Side-chain edits at a nanobody interface with an EthD domain-containing protein

The surface covered by the nanobody comprised a helical stretch and a strand of the target, an EthD domain-containing protein from Actinomycetota. Every structure and binding outcome described here was computed, not measured.

Target sequence: MFKAVVLWERAPDADWYARHTELCKQVPGVTFRAGRILGSPAGKPDREQYAEFEFADRESFDRGMSSMEMGAAVEDGQTQGIPFHVYFVEVA

Starting nanobody: EVQLVESGGGLVQAGGSLRLSCAASGRTSSIYTMGWFRQAPGKERTFVARIYWISGSTYYADSVKGRFTISRDNAKNTVYLQMNSLKPEDTAIYYCAALVFEEDNSPVNYWGQGTQVTVSS

Here is the predicted structure of the unmutated complex.
Amino acid sequence: MFKAVVLWERAPDADWYARHTELCKQVPGVTFRAGRILGSPAGKPDREQYAEFEFADRESFDRGMSSMEMGAAVEDGQTQGIPFHVYFVEVA
Amino acid sequence: EVQLVESGGGLVQAGGSLRLSCAASGRTSSIYTMGWFRQAPGKERTFVARIYWISGSTYYADSVKGRFTISRDNAKNTVYLQMNSLKPEDTAIYYCAALVFEEDNSPVNYWGQGTQVTVSS
């Protein structure tokens, strides 16, 4: 199982993020999940919004991450002026 | 920081061909995609073609499919746009673009200055 994990420095506007999520769900082969980061054991978290793009195998991950829908989702995310950070993960 | 330099624009008759080049320099190690956008007079900039750097997967706007081919030379950090069967409606300023993940894994877009393509009927 492979994922692209997204961590936003601040939580985007909730209404905007709901619409953004609809673009993310259009990525071929994806199971998309998102949630607010509730906190950290150290207190204030340095990331406030979590998202993941999950794919069943390496082939579907490569296809999804190279799709026009994924490109559109990244571009849409960039419109809000909130930095977000992307990590590729192989889940053991 | 990444710099993008386009070349290869010019004047060509309808039905003709042109090849655009875009060379990337600077901190190029984390390029995610490169591609081409175009802006016709009085219009907004629109997507033409994109190549994903690692996989080599390519995508095209419907208006150019079958006529345009994007390709890359990883050793030169250069992307090409081969434009065949050109039409007057392809007349535009063509901009090279790169999406780069910076050291903090955030996406940043870089743009070239553009190169003019004019297709005469």
């Amino acid at each position: 199982m492979f994922k692209a994990v997204v961590l936003w420095e601040r939580a985007p506007d909730a209404d905007w993020y709901a619409r953004h999520t609809e673009l993310c769900k259009q990525v071929p082969g994806v199971t998309f999940r998102a949630g607010r980061i509730l906190g950290s054991p150290a207190g204030k978290p340095d990331r406030e919004q979590y998202a993941e793009f999950e794919f069943a195998d390496r082939e579907s991950f490569d296809r999804g991450m190279s799709s026009m829908e994924m490109g559109a989702a990244v571009e849409d995310g960039q419109t809000q002026g909130i930095p977000f950070h992307v990590y590729f993960v192989e889940v053991a | 920081e990444v710099q993008l330099v386009e070349s290869g624009g010019g004047l060509v008759q309808a039905g003709g061909s042109l090849r655009l080049s875009c060379a990337a320099s600077g901190r190029t190690s984390s390029i995610y995609t490169m591609g081409w956008f175009r802006q016709a007079p009085g219009k907004e900039r629109t997507f033409v073609a994109r190549i994903y750097w690692i996989s080599g997967s390519t995508y095209y706007a419907d208006s150019v499919k079958g006529r345009f081919t994007i390709s890359r030379d990883n050793a030169k950090n250069t992307v090409y746009l081969q434009m065949n069967s050109l039409k007057p409606e392809d007349t535009a300023i063509y901009y090279c673009a790169a999406l780069v993940f910076e050291e903090d894994n955030s996406p940043v877009n870089y743009w070239g200055q553009g190169t003019q393509v004019t297709v005469s009927s």

Residues were numbered sequentially along each chain, without an antibody scheme. Of the binder's three variable loops, CDR1 and CDR2 met target Met65 to Met68 and Glu75, while CDR3 reached target Val74, Gln78 and the strand from Phe84 to Val86. This design served as the first running best.

In silico, the first step, Y32N+Y59A, lowered affinity for the target. Binder Tyr32 in CDR1 had hydrogen-bonded to the backbone of target Met65. Binder Tyr59 in CDR2 had bonded to the backbone of target Ser66 while lying against Ser66 to Met68. The variant gave no reliable pose, and the two losses could not be separated.

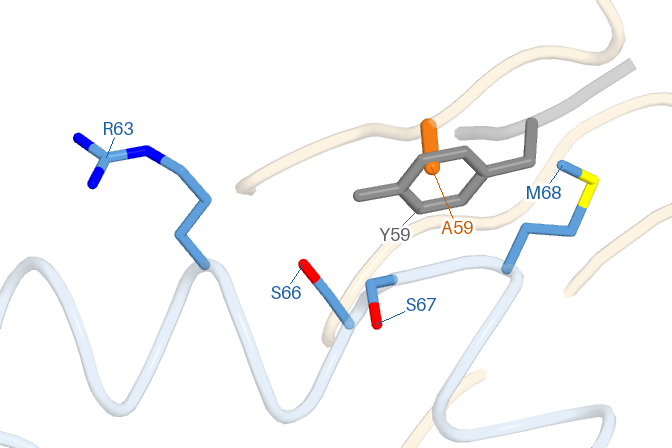
Y59A beside target Ser66, Ser67 and Met68, with the old side chain gray, the new one orange and target residues blue. Here and below, any dashes link polar atoms that lie close in one sampled model; the description keeps to bonds found in a majority of the models.

With N105G in CDR3, predicted binding came out stronger, and the edit was kept. The backbone-to-backbone hydrogen bond with target Val86 persisted. Binder Asp104 gained a backbone bond to target Tyr87, and binder Tyr32 settled against target Met65. Glycine's flexibility may have let the loop fit the strand more closely.

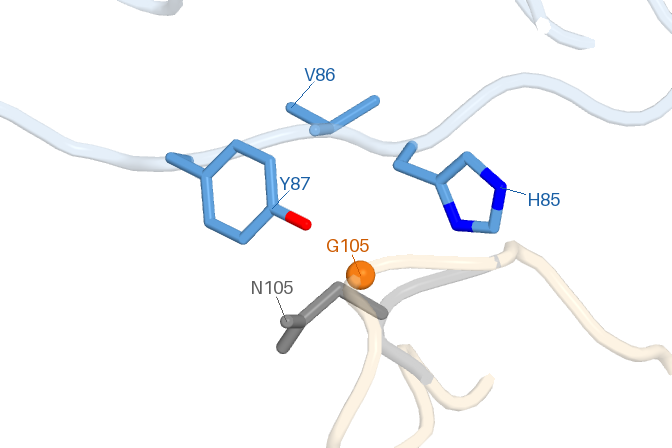
N105G beside target His85, Val86 and Tyr87.

For Y59T+S106G, the computed binding outlook was strongly negative. Binder Tyr59 had engaged target Ser66 and Met68, whereas Ser106 in CDR3 had only grazed target Phe84 and His85. No dependable pose emerged. Threonine's short reach, a second consecutive glycine loosening the loop, or both could have been responsible.

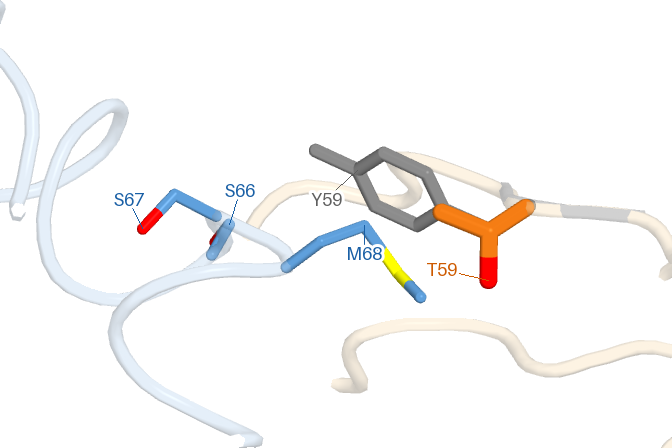
Y59T, laid onto the earlier design's pose, beside target Ser66, Ser67 and Met68.

With N109H in place, the modelled binder appeared to underperform the running best. Asn109 in CDR3 had been only marginally in contact with target Gln78, and the variant could not be placed with confidence. So slight a contact did not explain the loss.

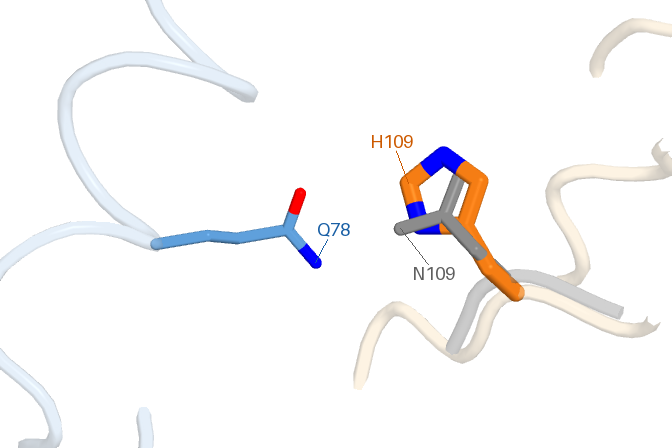
N109H beside target Gln78.

Under P107L, the interface was predicted to weaken. Pro107 in CDR3 had nestled among target Val74, Gln78 and Phe84, its backbone hydrogen-bonded to Gln78. Leucine, which left the pose uncertain, is also hydrophobic, so proline's compact shape or backbone restraint probably mattered.

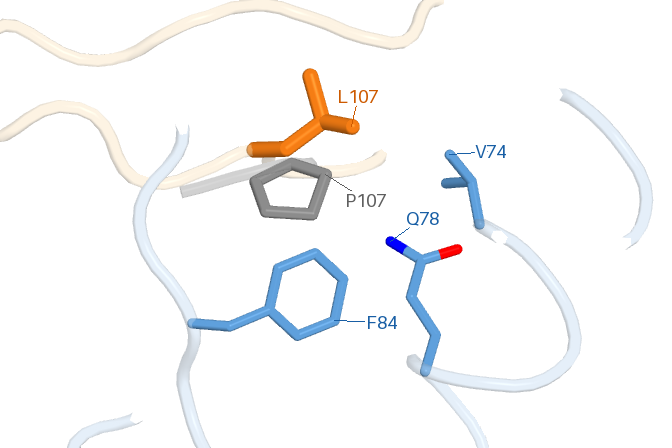
P107L beside target Val74, Gln78 and Phe84.

In silico, Y32G+Y59H lowered affinity sharply. The pair removed both binder tyrosines that bonded to the target backbone at Met65 and Ser66, and no reliable pose remained. Glycine offers no side chain and histidine reaches less far than tyrosine, so either edit could have contributed.

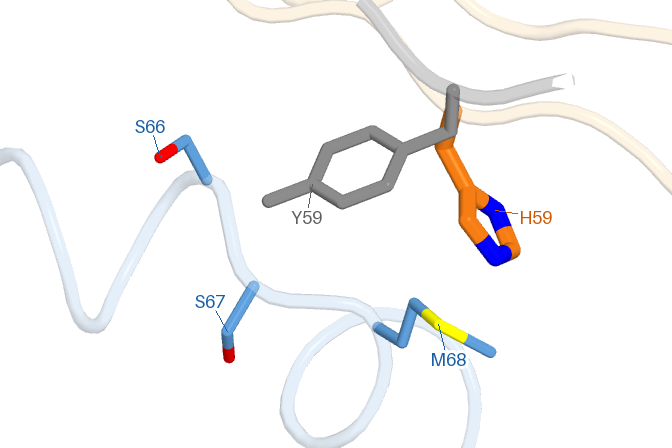
Y59H beside target Ser66, Ser67 and Met68.

With Y52N, predicted binding came out much weaker than for the running best. Tyr52 in CDR2 had rested on target Ser66 and hydrogen-bonded to the backbone of Ser67. The variant's placement was unresolved, but a small amide presumably could not cover the surface that the ring had.

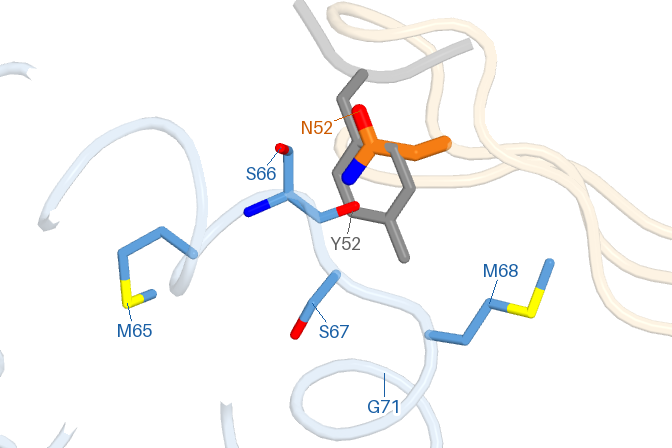
Y52N beside target Met65 to Met68 and Gly71.

For S106V, the computed outlook was neutral, and the edit was not kept. Valine lay against target His85, which serine had only brushed. Binder Asp104 added a salt bridge to target Arg47 and hydrogen bonds to His85 and Tyr87, yet these extra contacts brought no clear benefit.

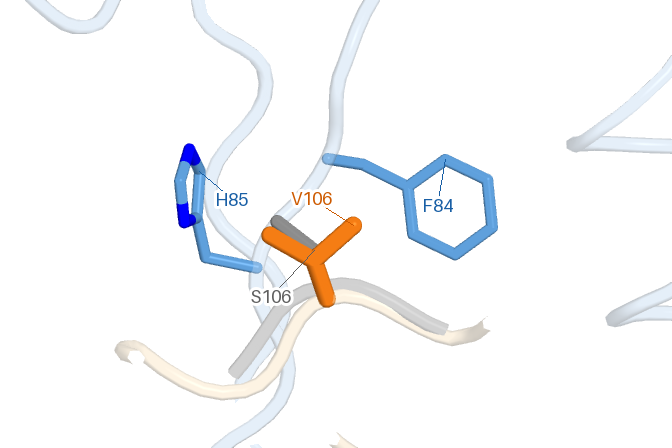
S106V beside target Phe84 and His85.

With R50K in place, the modelled binder appeared to outbind the running best and replaced it. Arg50 in CDR2, initially salt-bridged to target Glu75, had by now almost lost that contact. Lysine instead lay against target Met68, where its slimmer, flexible chain may have fitted more easily.

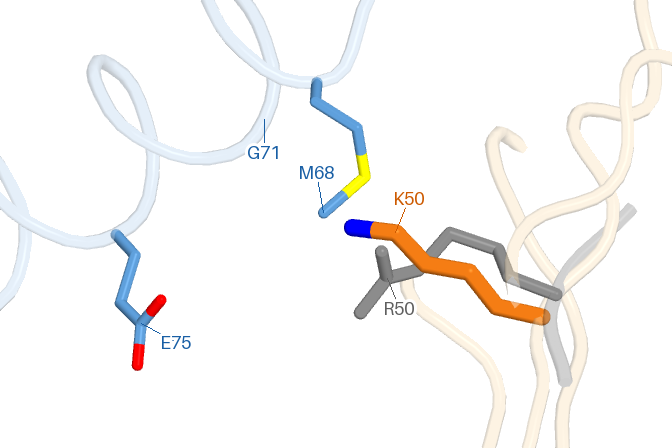
R50K beside target Met68, Gly71 and Glu75.

Under D104A, the interface was predicted to become far weaker. Asp104 in CDR3 had leaned on target His85 and made backbone hydrogen bonds to His85 and Tyr87. Alanine kept only the bond to His85. New contacts from binder Phe101 to target Phe88 and binder Ser106 to target His85 did not compensate, suggesting that aspartate helped seat the loop on the strand.

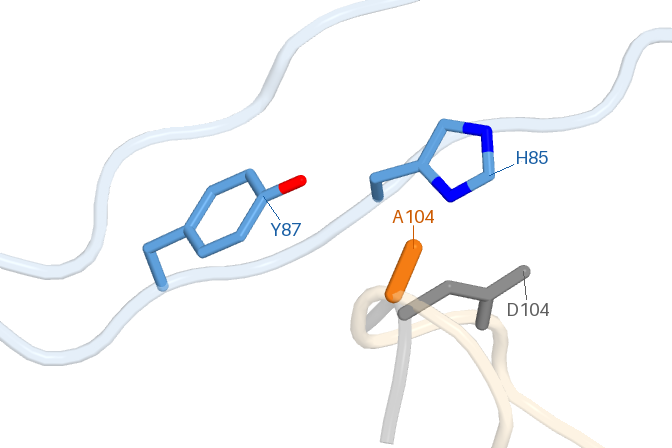
D104A beside target His85 and Tyr87.

In silico, I54F+Y59W left affinity about the same, and the pair was not kept. In CDR2, Phe54 covered target Asp62, Met65 and Ser66, where isoleucine had only skimmed Asp62. Binder Trp59, like tyrosine an aromatic hydrogen-bond donor, preserved the bond to target Ser66 and touched Ser67 and Met68. Binder Lys50 lost target Met68, so gains and losses may have cancelled.

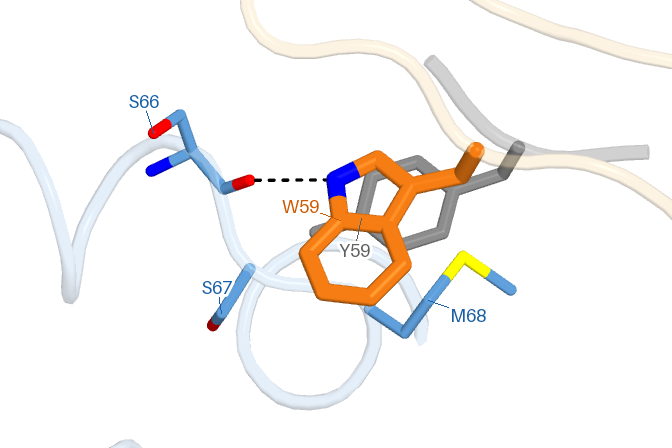
Y59W beside target Ser66, Ser67 and Met68.

With Y32L+Y59I, predicted binding came out much weaker. Neither aliphatic side chain could hydrogen-bond to the target backbone. Binder Leu32 scarcely reached target Met65, although Ile59 still met target Met68. Binder Tyr52 and Ser55 also lost their bonds to target Ser67 and Ser66, respectively, suggesting a wider loosening of CDR2.

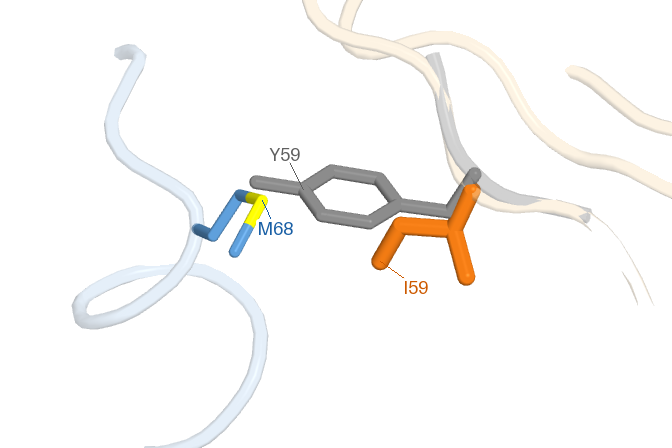
Y59I beside target Met68, with the old binder laid onto the new pose.

For L99M in CDR3, the computed outlook was neutral, and the running best stood. Leucine had hardly reached target Val74 and Gln78. Methionine packed against Val74, and binder Phe101 picked up target Phe88, but the added hydrophobic contact gave no evident advantage.

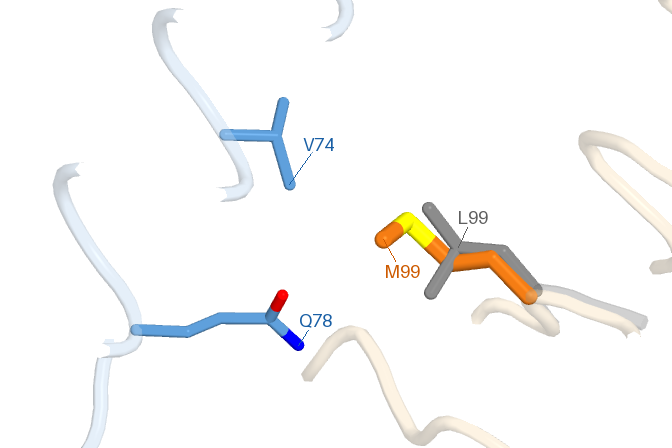
L99M beside target Val74 and Gln78.

With Y52F+S106V in place, the modelled binder appeared to outbind the running best, and both edits were carried forward. Binder Phe52 gave up the hydrogen bond to target Ser67 but spanned Ser66 to Met68, while binder Val106 met target His85. Salt bridges formed from binder Lys50 to target Glu75 and from binder Asp104 to target Arg47, and framework Phe47 replaced Lys50 against target Met68. The hydroxyl at position 52 thus seemed dispensable. S106V alone had been neutral, but in an earlier design, so the gain could be assigned only to the pair.

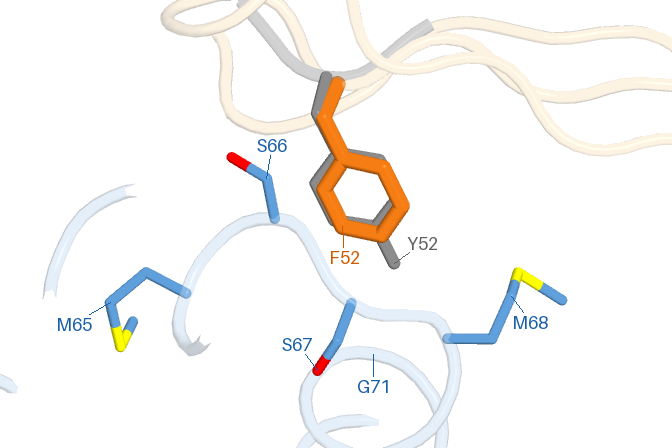
Y52F beside target Met65 to Met68 and Gly71.

Under Y32F, the interface was predicted to become far weaker. The binder's ring still lay on target Met65, but the hydrogen bond to that residue's backbone was gone. Because only the hydroxyl was removed, this step pointed to that bond as an anchor, consistent with the earlier paired edits that replaced Tyr32.

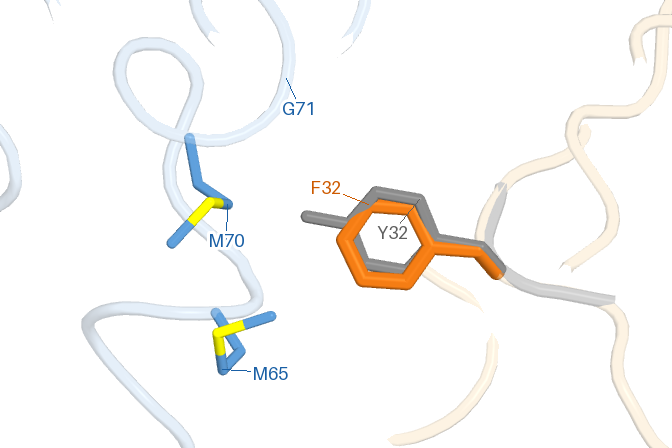
Y32F beside target Met65, Met70 and Gly71.

In silico, L99P greatly lowered affinity. Binder Leu99 had made only glancing contact with target Val74 and Gln78, yet the variant had no trustworthy pose. Proline restricts the backbone and lacks an amide hydrogen, so it may have distorted the base of CDR3.

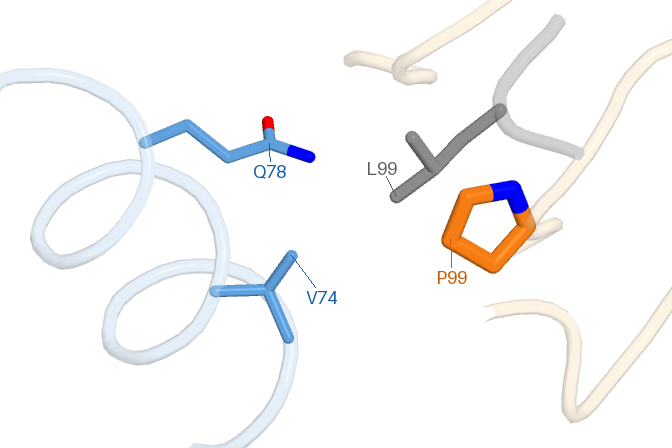
L99P beside target Val74 and Gln78.

With L99M, tried again on the current running best, predicted binding came out stronger, and the edit was kept. Methionine once more closed the gap to target Val74, plausibly through its longer reach. That contact did not explain the different outcome, although the intervening Y52F+S106V may have made it more useful.

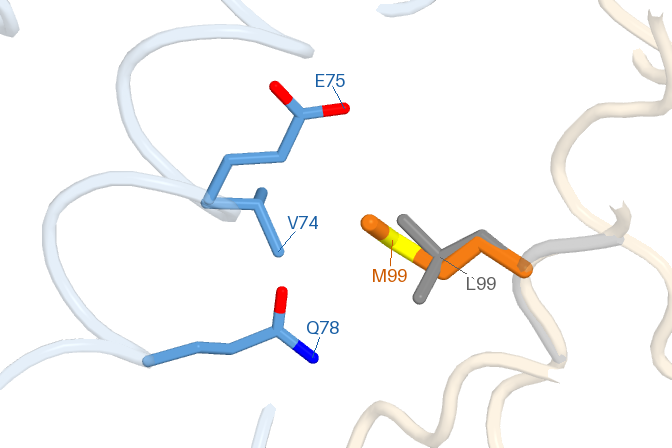
L99M beside target Val74, Glu75 and Gln78.

For V106F, the computed outlook was neutral, and valine stayed. The larger ring kept contact with target His85 and extended to Pro83, but binder Pro107 lost its packing against target Gln78. Extra bulk seemed to trade one contact for another.

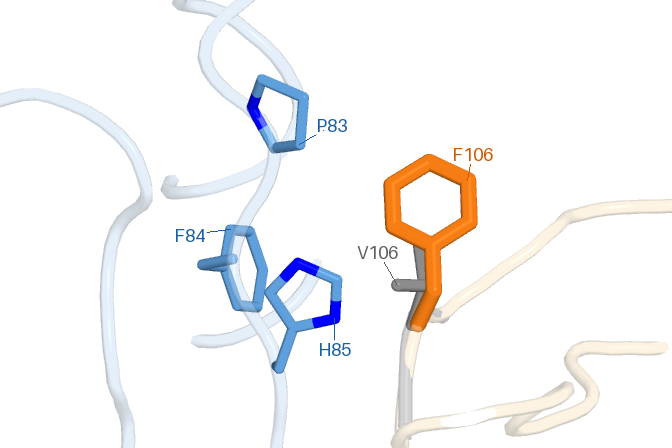
V106F beside target Pro83, Phe84 and His85.

With F101Y in place, the modelled binder appeared to underperform the running best by a wide margin. Phe101 in CDR3 had rested on target Val86, and the variant could not be positioned reliably. The added hydroxyl was probably too bulky or too polar for this hydrophobic site.

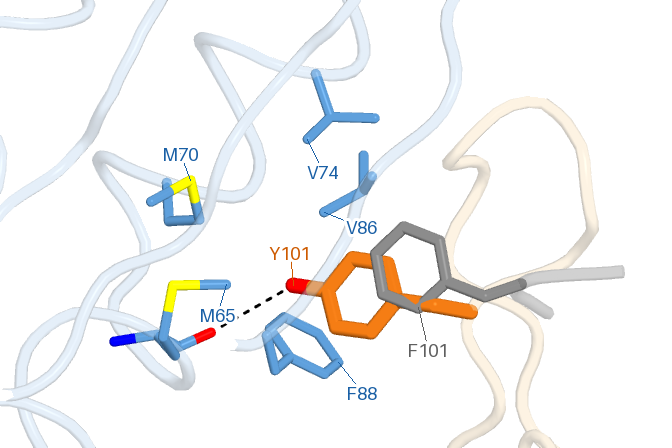
F101Y among target Met65, Met70, Val74, Val86 and Phe88.

The best design overall carried R50K+Y52F+L99M+N105G+S106V. It was predicted to bind far better than the starting nanobody, and its interface was modelled with confidence.

Final nanobody: EVQLVESGGGLVQAGGSLRLSCAASGRTSSIYTMGWFRQAPGKERTFVAKIFWISGSTYYADSVKGRFTISRDNAKNTVYLQMNSLKPEDTAIYYCAAMVFEEDGVPVNYWGQGTQVTVSS

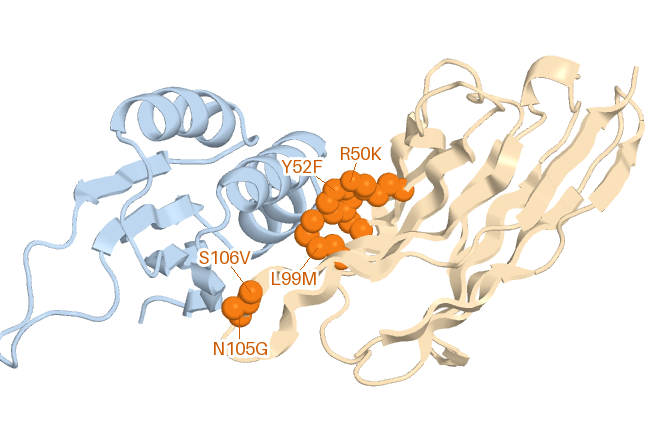
The final complex, with the target pale blue, the binder pale orange and side chains that differ from the start as orange spheres.

Along the target's helical stretch, the predictions favored binder Tyr32, with its hydroxyl on the backbone of target Met65, an aromatic ring at binder position 52 over target Ser66 to Met68, and lysine at 50 near target Glu75. Binder position 59 seemed to need a large aromatic donor for the backbone of target Ser66, although it was only edited in pairs.

In CDR3, they favored phenylalanine at 101 on target Val86, aspartate at 104 beside target Arg47, His85 and Tyr87, and glycine at 105 against the strand. Proline at 107 and, in the final context, methionine at 99 suited target Val74, while binder position 106 tolerated serine, valine or phenylalanine. The changes predicted to be worth avoiding in the binder were removing the hydroxyl at 32, adding one at 101, losing the ring at 52 or the acid at 104, and introducing proline at 99, leucine at 107 or histidine at 109.